# A Nanobody Against a PD-(D/E)XK Endonuclease-like Domain

The target is a PD-(D/E)XK endonuclease-like domain-containing protein from a Gammaproteobacteria bacterium.

Target sequence: MRSVVIDRCFVDEAGTRWVIDYKTSRHEGGSLESFLEQEMQRYQGQLAGYVALGRALGPQPVRAALYFPLLGAFRELS

Starting nanobody: QVQLQESGGGLVQPGGSLRLSCAASGTTISTNAMGWYRQAPGKERELVASIFPGVFIDYAESVEGRFTISRDNVKNTLYLQMNSLKPEDTAMYYCRDLQTMSWGQGTQVTVSS

Backbone model:
């Protein structure tokens, strides 16, 4: 399995800055829920870094998420 | 409980247009990442279009410029406007809530001369 990271960063109409990290994972062993939990743990530090950078740029709320287009899943960092 | 109900599919000639609708209950379309997927016989489901919180939109390369995803927050409904339809667009089309991972039942689109 190969993963490709594609970042999207934008500000929505409400003024929230989104940072979305694309993951192209195609296959998982075991449950999809368990796989997504592991991926969130794996990239938590990277996403937290993006949130911290976004907050340093201004007062806008910053939200970050992983998006898995091939799995049809979107998981926000809480 | 999330429920997604697609409608608007049908038989259409090449070059024609259809608008698909996905009525949602148990979830709020405006706050969730949503997507349209399609599956042709013998193939895997593939992404057609996604719309994220904050109106960011992503399209599969094969439909960009021809299809438009949108939503109506008052009606809690997701749409897919499909223009310039081609035979290769023939598939069952599914609405998906990308956060709850819920699927609709699908609506058939058939593009045939």
């Amino acid at each position: 399995m190969r993963s490709v990271v594609i970042d999207r960063c934008f500000v929505d109409e409400a003024g929230t800055r989104w940072v979305i990290d694309y993951k192209t994972s195609r296959h998982e062993g075991g449950s999809l829920e368990s796989f997504l939990e592991q991926e969130m743990q794996r990239y938590q530090g990277q996403l937290a870094g993006y949130v911290a950078l976004g907050r340093a740029l201004g007062p806008q709320p910053v939200r970050a998420a992983l998006y898995f287009p091939l799995l049809g899943a979107f998981r926000e960092l809480s | 409980q999330v429920q997604l109900q697609e409608s608007g599919g049908g038989l259409v000639q090449p070059g024609g247009s259809l608008r698909l609708s996905c009525a949602a209950s148990g979830t709020t379309i405006s706050t969730n990442a949503m997507g349209w997927y399609r599956q042709a016989p013998g193939k895997e489901r593939e992404l057609v279009a996604s719309i994220f919180p904050g109106v960011f939109i992503d399209y599969a390369e094969s439909v960009e410029g021809r299809f438009t995803i949108s939503r109506d927050n008052v009606k809690n409904t997701l749409y897919l406007q499909m223009n310039s339809l081609k035979p290769e667009d023939t598939a069952m089309y599914y609405c998906r809530d990308l956060q709850t991972m819920s699927w609709g039942q699908g609506t058939q689109v058939t593009v045939s001369s």

Nothing here was measured in a laboratory: the structures are predictions, and each effect was called from the interface score of a structure prediction model.

## 1. Arg96Phe

The first candidate carried a single CDR3 replacement, Arg96Phe, and it scored far below the starting design, which remained the template. In the template, the Arg96 side chain hydrogen-bonded to the backbone of target Leu71 and Gly72 and also lay against Gly72. With phenylalanine, the model could not settle on a trustworthy arrangement, so no new contacts can be read. The likely reason is that phenylalanine's side chain cannot form hydrogen bonds and so cannot replace those made by arginine.

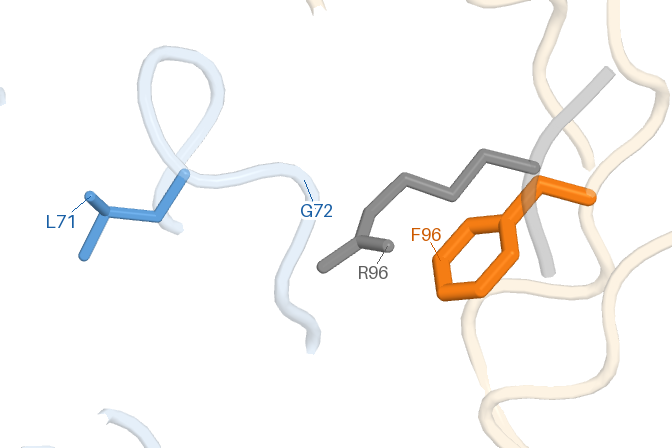
Close-up of Arg96Phe near target Leu71 and Gly72, with the old side chain in gray, the new one in orange and the target's residues in blue. These views use one predicted model apiece and draw its polar contacts as dashes; the text goes by what most predictions agree on, which may be fewer bonds.

## 2. Leu98Gln + Gln99Asn

Two neighbouring CDR3 replacements, Leu98Gln and Gln99Asn, were made together, and the candidate scored above the template and took its place. Leu98 had lain against target Tyr67, Gly72 and Ala73 while pairing backbone to backbone with Phe74. Gln98 kept all of this and added a hydrogen bond to Tyr67. Asn99 preserved its predecessor's contact with Phe74 and its backbone hydrogen bond to Arg75. Elsewhere, Arg96 lost its packing against Gly72. The polar glutamine probably suits the tyrosine's hydroxyl, but the pair was not separated, so neither replacement can be given the credit.

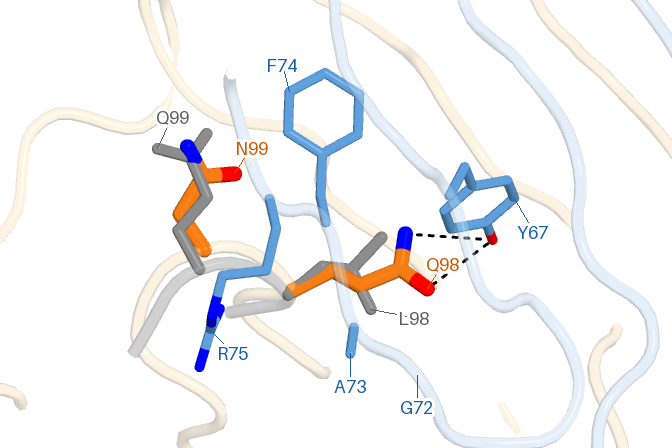
Close-up of Leu98Gln and Gln99Asn with target Tyr67, Gly72, Ala73, Phe74 and Arg75.

## 3. Gly54Leu + Val55Gln + Arg96Lys

This candidate joined two CDR2 replacements, Gly54Leu and Val55Gln, to Arg96Lys in CDR3. It was a far poorer predicted binder, and the template stood. Before the change, Gly54 made only slight contact with target Asp12 and Glu13, Val55 rested on Glu13, and Arg96 held the backbone of Leu71 and Gly72 through its side chain. No reliable placement emerged for the new residues. Lysine keeps arginine's positive charge but has a smaller hydrogen-bonding group, which may have weakened that hold; the CDR2 changes could equally have contributed.

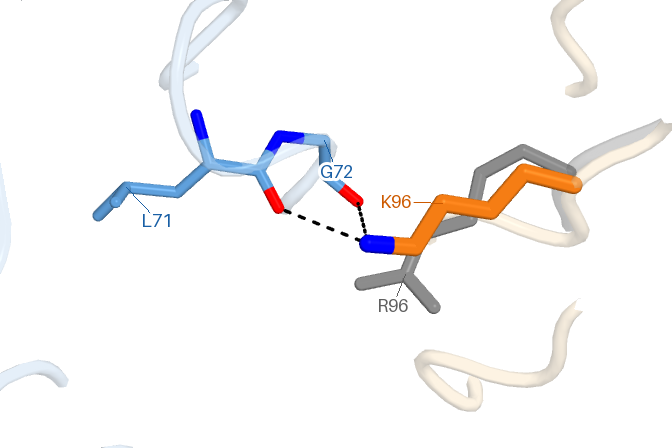
Close-up of Arg96Lys with target Leu71 and Gly72.

## 4. Phe56His

A lone CDR2 replacement, Phe56His, left the modelled interface about level with the template, which was retained. Phe56 lay against target Arg8 and Phe10. His56 covered the same two residues and gained a hydrogen bond to Arg8, yet the score hardly moved. Both side chains are aromatic, which may be why one could stand in for the other here.

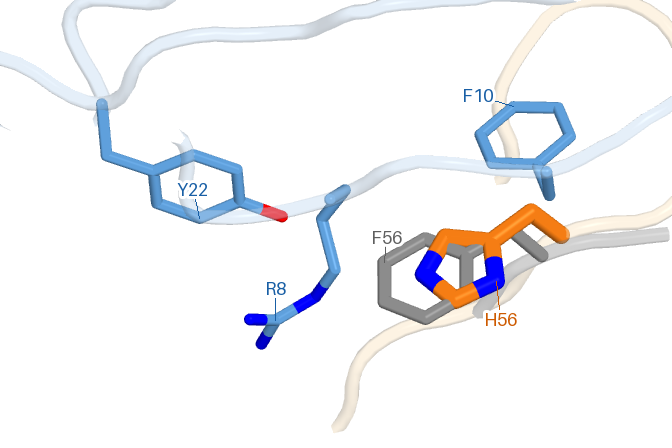
Close-up of Phe56His with target Arg8, Phe10 and Tyr22.

## 5. Ala33Trp + Asn99Phe

Here Ala33Trp in CDR1 was combined with Asn99Phe in CDR3. The modelled interface deteriorated greatly, and the template was kept. Ala33 and Asn99 had both touched target Phe74, and the backbone of Asn99 had also hydrogen-bonded to Arg75. The model offered no dependable position for either newcomer. Both are much larger than the residues they replaced, so crowding around Phe74 is a reasonable suspicion, though the result cannot be divided between them.

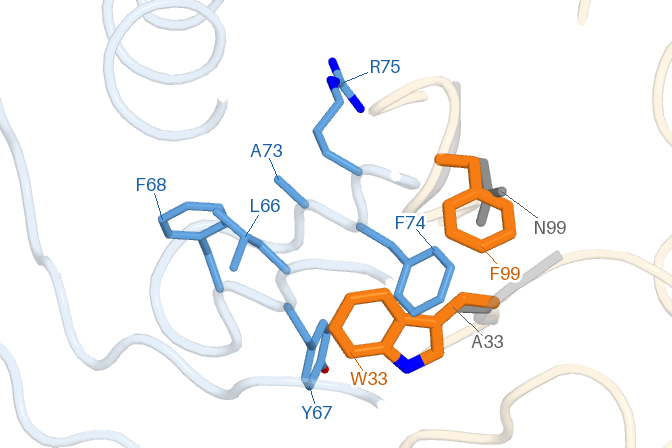
Close-up of Ala33Trp and Asn99Phe, laid onto the earlier design's pose, with target Leu66, Tyr67, Phe68, Ala73, Phe74 and Arg75.

## 6. Met101Leu

Met101Leu, a single replacement in CDR3, gave a better predicted binder and became the new template. Met101 had packed against target Leu32, Leu36, Ala73 and Arg75. Leu101 kept the first three and exchanged Arg75 for Glu33. Further off, Pro53 gained contact with Phe74 while Asn99 gave up its own. Leucine's nonpolar side chain suits the two target leucines, but methionine is nonpolar too, and the contacts do not show clearly why leucine scored higher.

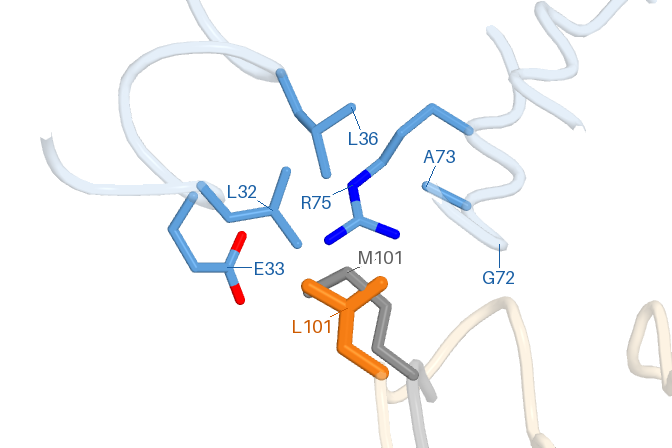
Close-up of Met101Leu with target Leu32, Glu33, Leu36, Gly72, Ala73 and Arg75.

## 7. Thr28Ile + Ile29Val + Ile57Pro

Thr28Ile and Ile29Val in CDR1 were tried with Ile57Pro in CDR2, and the candidate scored level with the template, which did not change. None of the three positions had a lasting contact with the target, either before or after replacement. That distance from the interface probably explains the flat result.

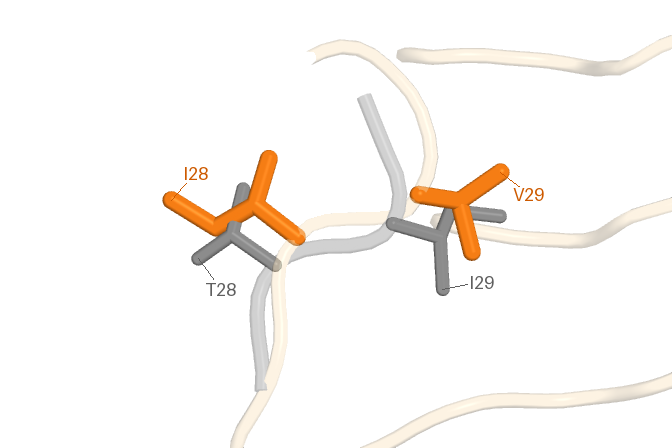
Close-up of Thr28Ile and Ile29Val, with no target residue near enough to be drawn.

## 8. Gly54Val + Phe56Asp + Leu101Tyr

With Gly54Val and Phe56Asp in CDR2 and Leu101Tyr in CDR3, the candidate fell far below the template, which stayed in place. Val54 packed against target Phe10 and Asp12, where Gly54 had made only slight contact. Asp56 kept Phe56's contact with Phe10 and formed a salt bridge with Arg8. Tyr101 stayed against Leu32, Leu36 and Ala73 and hydrogen-bonded to Arg75, but left Glu33; the backbone hydrogen bond from Asn99 to Arg75 disappeared. New polar contacts plainly did not rescue the design. Tyrosine's larger, more polar side chain may fit poorly beside the leucines, but no single replacement can be blamed.

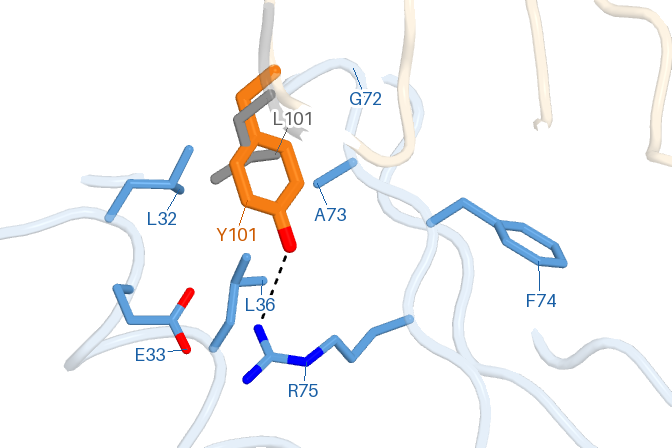
Close-up of Leu101Tyr with target Leu32, Glu33, Leu36, Gly72, Ala73, Phe74 and Arg75.

## 9. Thr28Ile

Tested alone, the CDR1 replacement Thr28Ile produced no real change in the score, and the template was retained. Neither threonine nor isoleucine had a steady contact with the target. The position seems to lie too far from the interface for this exchange of a polar side chain for a nonpolar one to matter.

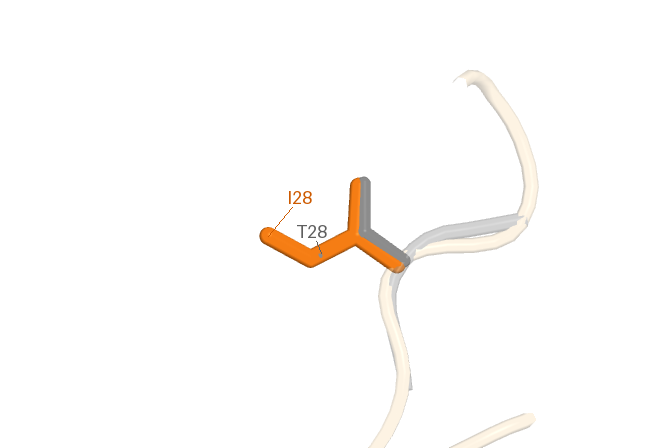
Close-up of Thr28Ile, with no target residue near enough to be drawn.

## 10. Thr28Ile + Val55Gly + Ile57Pro

Thr28Ile returned, now beside two CDR2 replacements, Val55Gly and Ile57Pro. The candidate scored above the template and succeeded it, carrying all three forward. None of these residues had a steady target contact before or after. Elsewhere, Phe52 gained packing against target Phe10, while Gln98 lost both its hydrogen bond to Tyr67 and its packing there. Thr28Ile had done nothing alone, and Ile57Pro had brought no gain in its earlier grouping. Val55Gly was the new ingredient, but it was never isolated, and the contacts do not account for the improvement.

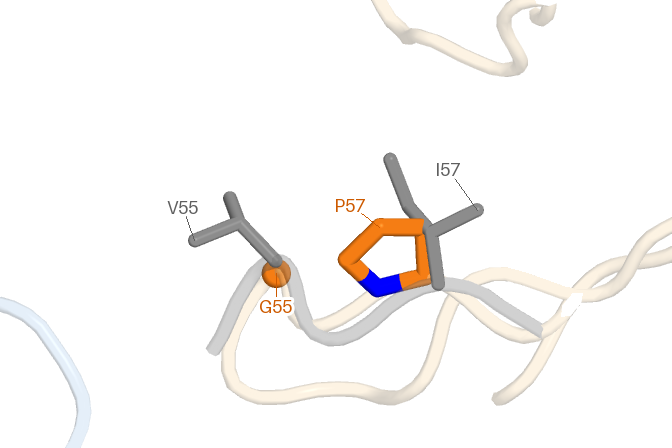
Close-up of Val55Gly and Ile57Pro, with no target residue near enough to be drawn.

## 11. Gly54Asp + Phe56Gly + Leu101Arg

Gly54Asp and Phe56Gly altered CDR2, while Leu101Arg altered CDR3. This was a far poorer predicted binder, and the template held. Asp54 formed a salt bridge with target Arg8 and touched Phe10, but Gly56 kept only a trace of Phe56's contact with Arg8 and none with Phe10. Arg101 paired with Glu33, abandoned Leu32, Leu36 and Ala73, and sat close to the like-charged Arg75. The whole binder shifted, losing Tyr37's hydrogen bond to the Pro69 backbone and Glu44's salt bridge with Arg26. Putting a charge where leucine had met nonpolar residues probably hurt, although the three changes remain entangled.

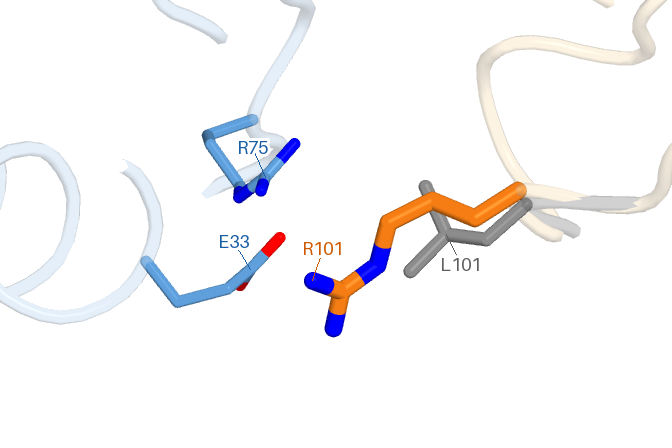
Close-up of Leu101Arg with target Glu33 and Arg75, the old binder laid onto the new pose.

## 12. Phe52Ser + Asn99Lys + Leu101Val

Phe52Ser in CDR2 was joined by Asn99Lys and Leu101Val in CDR3, and the score dropped far below that of the template, which was kept. Phe52 had been surrounded by target Phe10, Ile20, Tyr22, Tyr67 and Phe74. Asn99 had supplied a backbone hydrogen bond to Arg75, and Leu101 had met Leu32, Leu36 and Ala73. The model gave no credible placement for the replacements. Serine is too small and polar to fill phenylalanine's role among those largely aromatic neighbours, a plausible but unisolated cause.

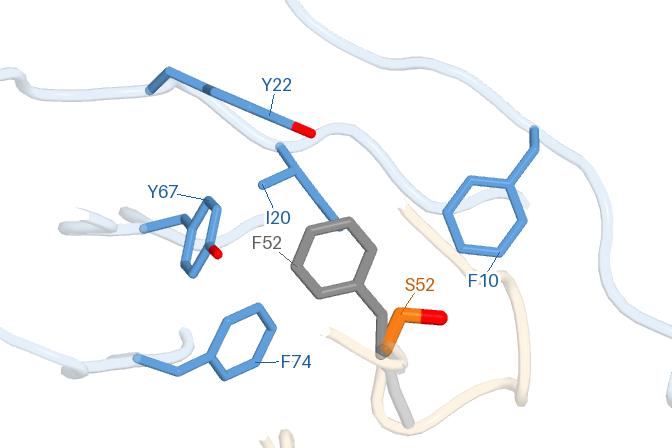
Close-up of Phe52Ser, laid onto the earlier design's pose, with target Phe10, Ile20, Tyr22, Tyr67 and Phe74.

## 13. Pro53Thr + Asp58Glu

Two CDR2 replacements, Pro53Thr and Asp58Glu, together made the modelled interface far worse, so the template remained. Thr53 still touched target Trp18 but lost Phe74. Glu58 retained the salt bridge with Arg8 and both the hydrogen bond to and packing on Tyr22, and it added packing on Arg8. Gln98 regained its Tyr67 contacts, whereas Phe52 lost Phe10 and Arg96 lost its packing on Gly72. Glutamate has aspartate's charge on a longer side chain, which may have disturbed the fit, but the surviving contacts do not explain so large a fall.

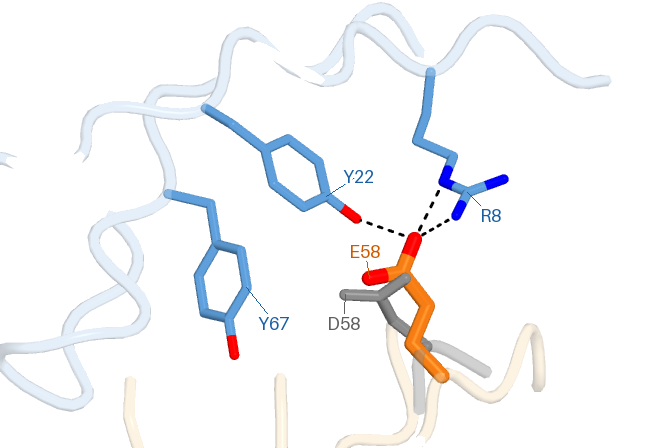
Close-up of Asp58Glu with target Arg8, Tyr22 and Tyr67.

## 14. Phe52Met + Gln98Met + Leu101Lys

The next candidate combined Phe52Met in CDR2 with Gln98Met and Leu101Lys in CDR3. It scored far below the template, which was unchanged. Met52 kept target Ile20, Tyr67 and Phe74 but lost Phe10 and Tyr22. Met98 preserved the contacts of Gln98 and added Tyr67. Lys101 formed a salt bridge with Glu33 at the cost of Leu32, Leu36 and Ala73, and lay near the like-charged Arg75. The backbone hydrogen bond from Asn99 to Arg75 was also lost. As with arginine at 101, a charged group probably suits this nonpolar patch badly, but the loss is shared among three changes.

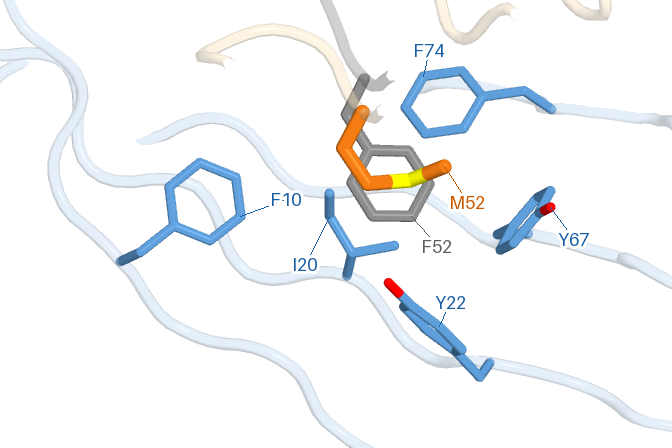
Close-up of Phe52Met with target Phe10, Ile20, Tyr22, Tyr67 and Phe74.

## 15. Phe56Tyr + Gln98Met

Phe56Tyr in CDR2 and Gln98Met in CDR3 gave a candidate about equal to the template, which was not replaced. Tyr56 covered target Arg8 and Phe10 just as Phe56 had. Met98 kept the contacts with Gly72 and Ala73 and the backbone pairing with Phe74, while adding contact with Tyr67 and a backbone hydrogen bond to Arg75. An aromatic ring was retained at 56, which may explain the tolerance there.

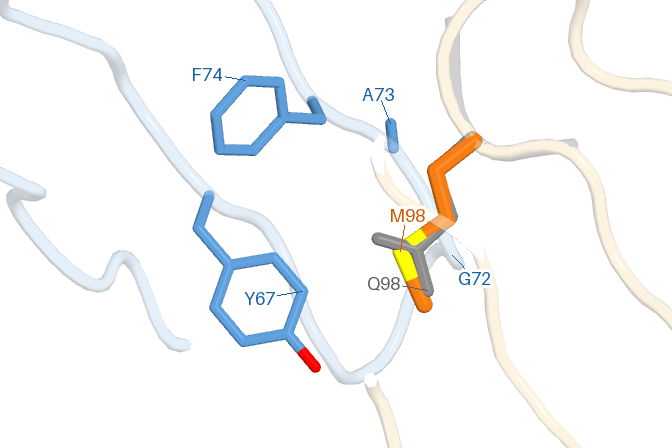
Close-up of Gln98Met with target Tyr67, Gly72, Ala73 and Phe74.

## 16. Phe52Leu + Pro53Phe + Leu101Trp

Phe52Leu and Pro53Phe changed CDR2, and Leu101Trp changed CDR3. The outcome was a far poorer predicted binder than the template. Leu52 lost target Phe10 and Ile20 but touched Arg8; Phe53 reached Phe10 and Ile20 as well as Trp18 and Phe74. Trp101 held Leu32, Leu36 and Ala73 and added Glu33. Even so, Tyr37 lost its packing on Gly72, Glu44 its salt bridge with Arg26, and Asp58 its packing on Tyr22. Redistributing the bulk of these side chains may have upset the fit, since nonpolar contact itself was plentiful.

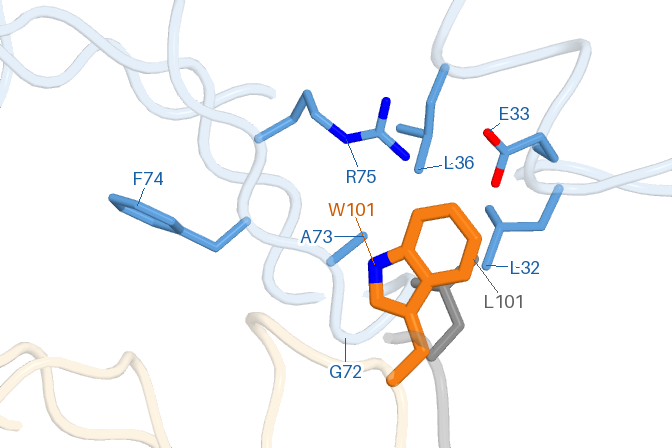
Close-up of Leu101Trp with target Leu32, Glu33, Leu36, Gly72, Ala73, Phe74 and Arg75.

## The best design

The best design was the candidate from the tenth trial, with Thr28Ile, Val55Gly, Ile57Pro, Leu98Gln, Gln99Asn and Met101Leu. It scored far above the starting nanobody, and its interface was predicted with confidence.

Final nanobody: QVQLQESGGGLVQPGGSLRLSCAASGTIISTNAMGWYRQAPGKERELVASIFPGGFPDYAESVEGRFTISRDNVKNTLYLQMNSLKPEDTAMYYCRDQNTLSWGQGTQVTVSS

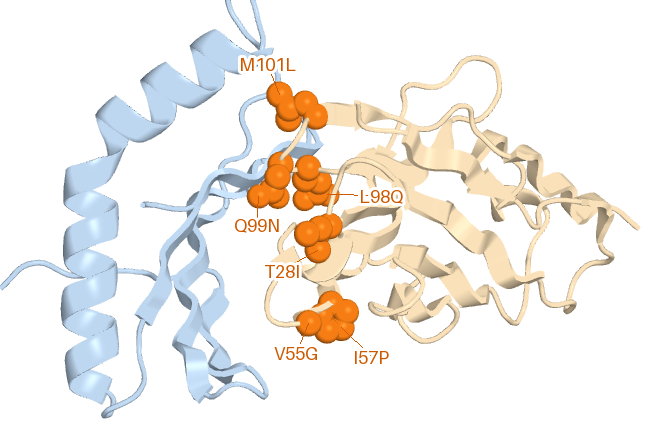
The whole final complex, with the target in pale blue, the binder in pale orange and the side chains that differ from the start as orange spheres.

## What this target wants from a binder

The predictions favor arginine at binder position 96, where its side chain can hydrogen-bond to the backbone of target Leu71 and Gly72. Phenylalanine alone was far worse there; lysine failed only in company, so its own effect is less certain.

At 101, beside target Leu32, Leu36 and Ala73, leucine is favored over methionine. Tyrosine, tryptophan, valine, arginine and lysine all appeared in much poorer combinations. Being nonpolar is therefore not a guarantee, and charge looks especially doubtful.

Phenylalanine is the safest choice at 52, among target Phe10, Ile20, Tyr22, Tyr67 and Phe74; serine, methionine and leucine each occurred in failing groups. At 56, an aromatic ring over Arg8 and Phe10 seems to be enough, since histidine and tyrosine were tolerated, while aspartate and glycine came only with large losses.

Proline at 53 and aspartate at 58 are best left alone, as are the small residues at 33 and 54, though their replacements were never tested singly. Position 98 is forgiving: glutamine and methionine scored alike, and contact with Tyr67 was not essential. Asparagine at 99 served well, mainly through its backbone, whereas phenylalanine and lysine there accompanied failures.

Away from the steady contacts, 28 tolerates isoleucine, and glycine at 55 with proline at 57 belonged to an improvement that the contacts leave unexplained. Above all, the predictions advise against trading nonpolar contact for a new salt bridge: designs that did so at 101 fared far worse, even with the bridge formed.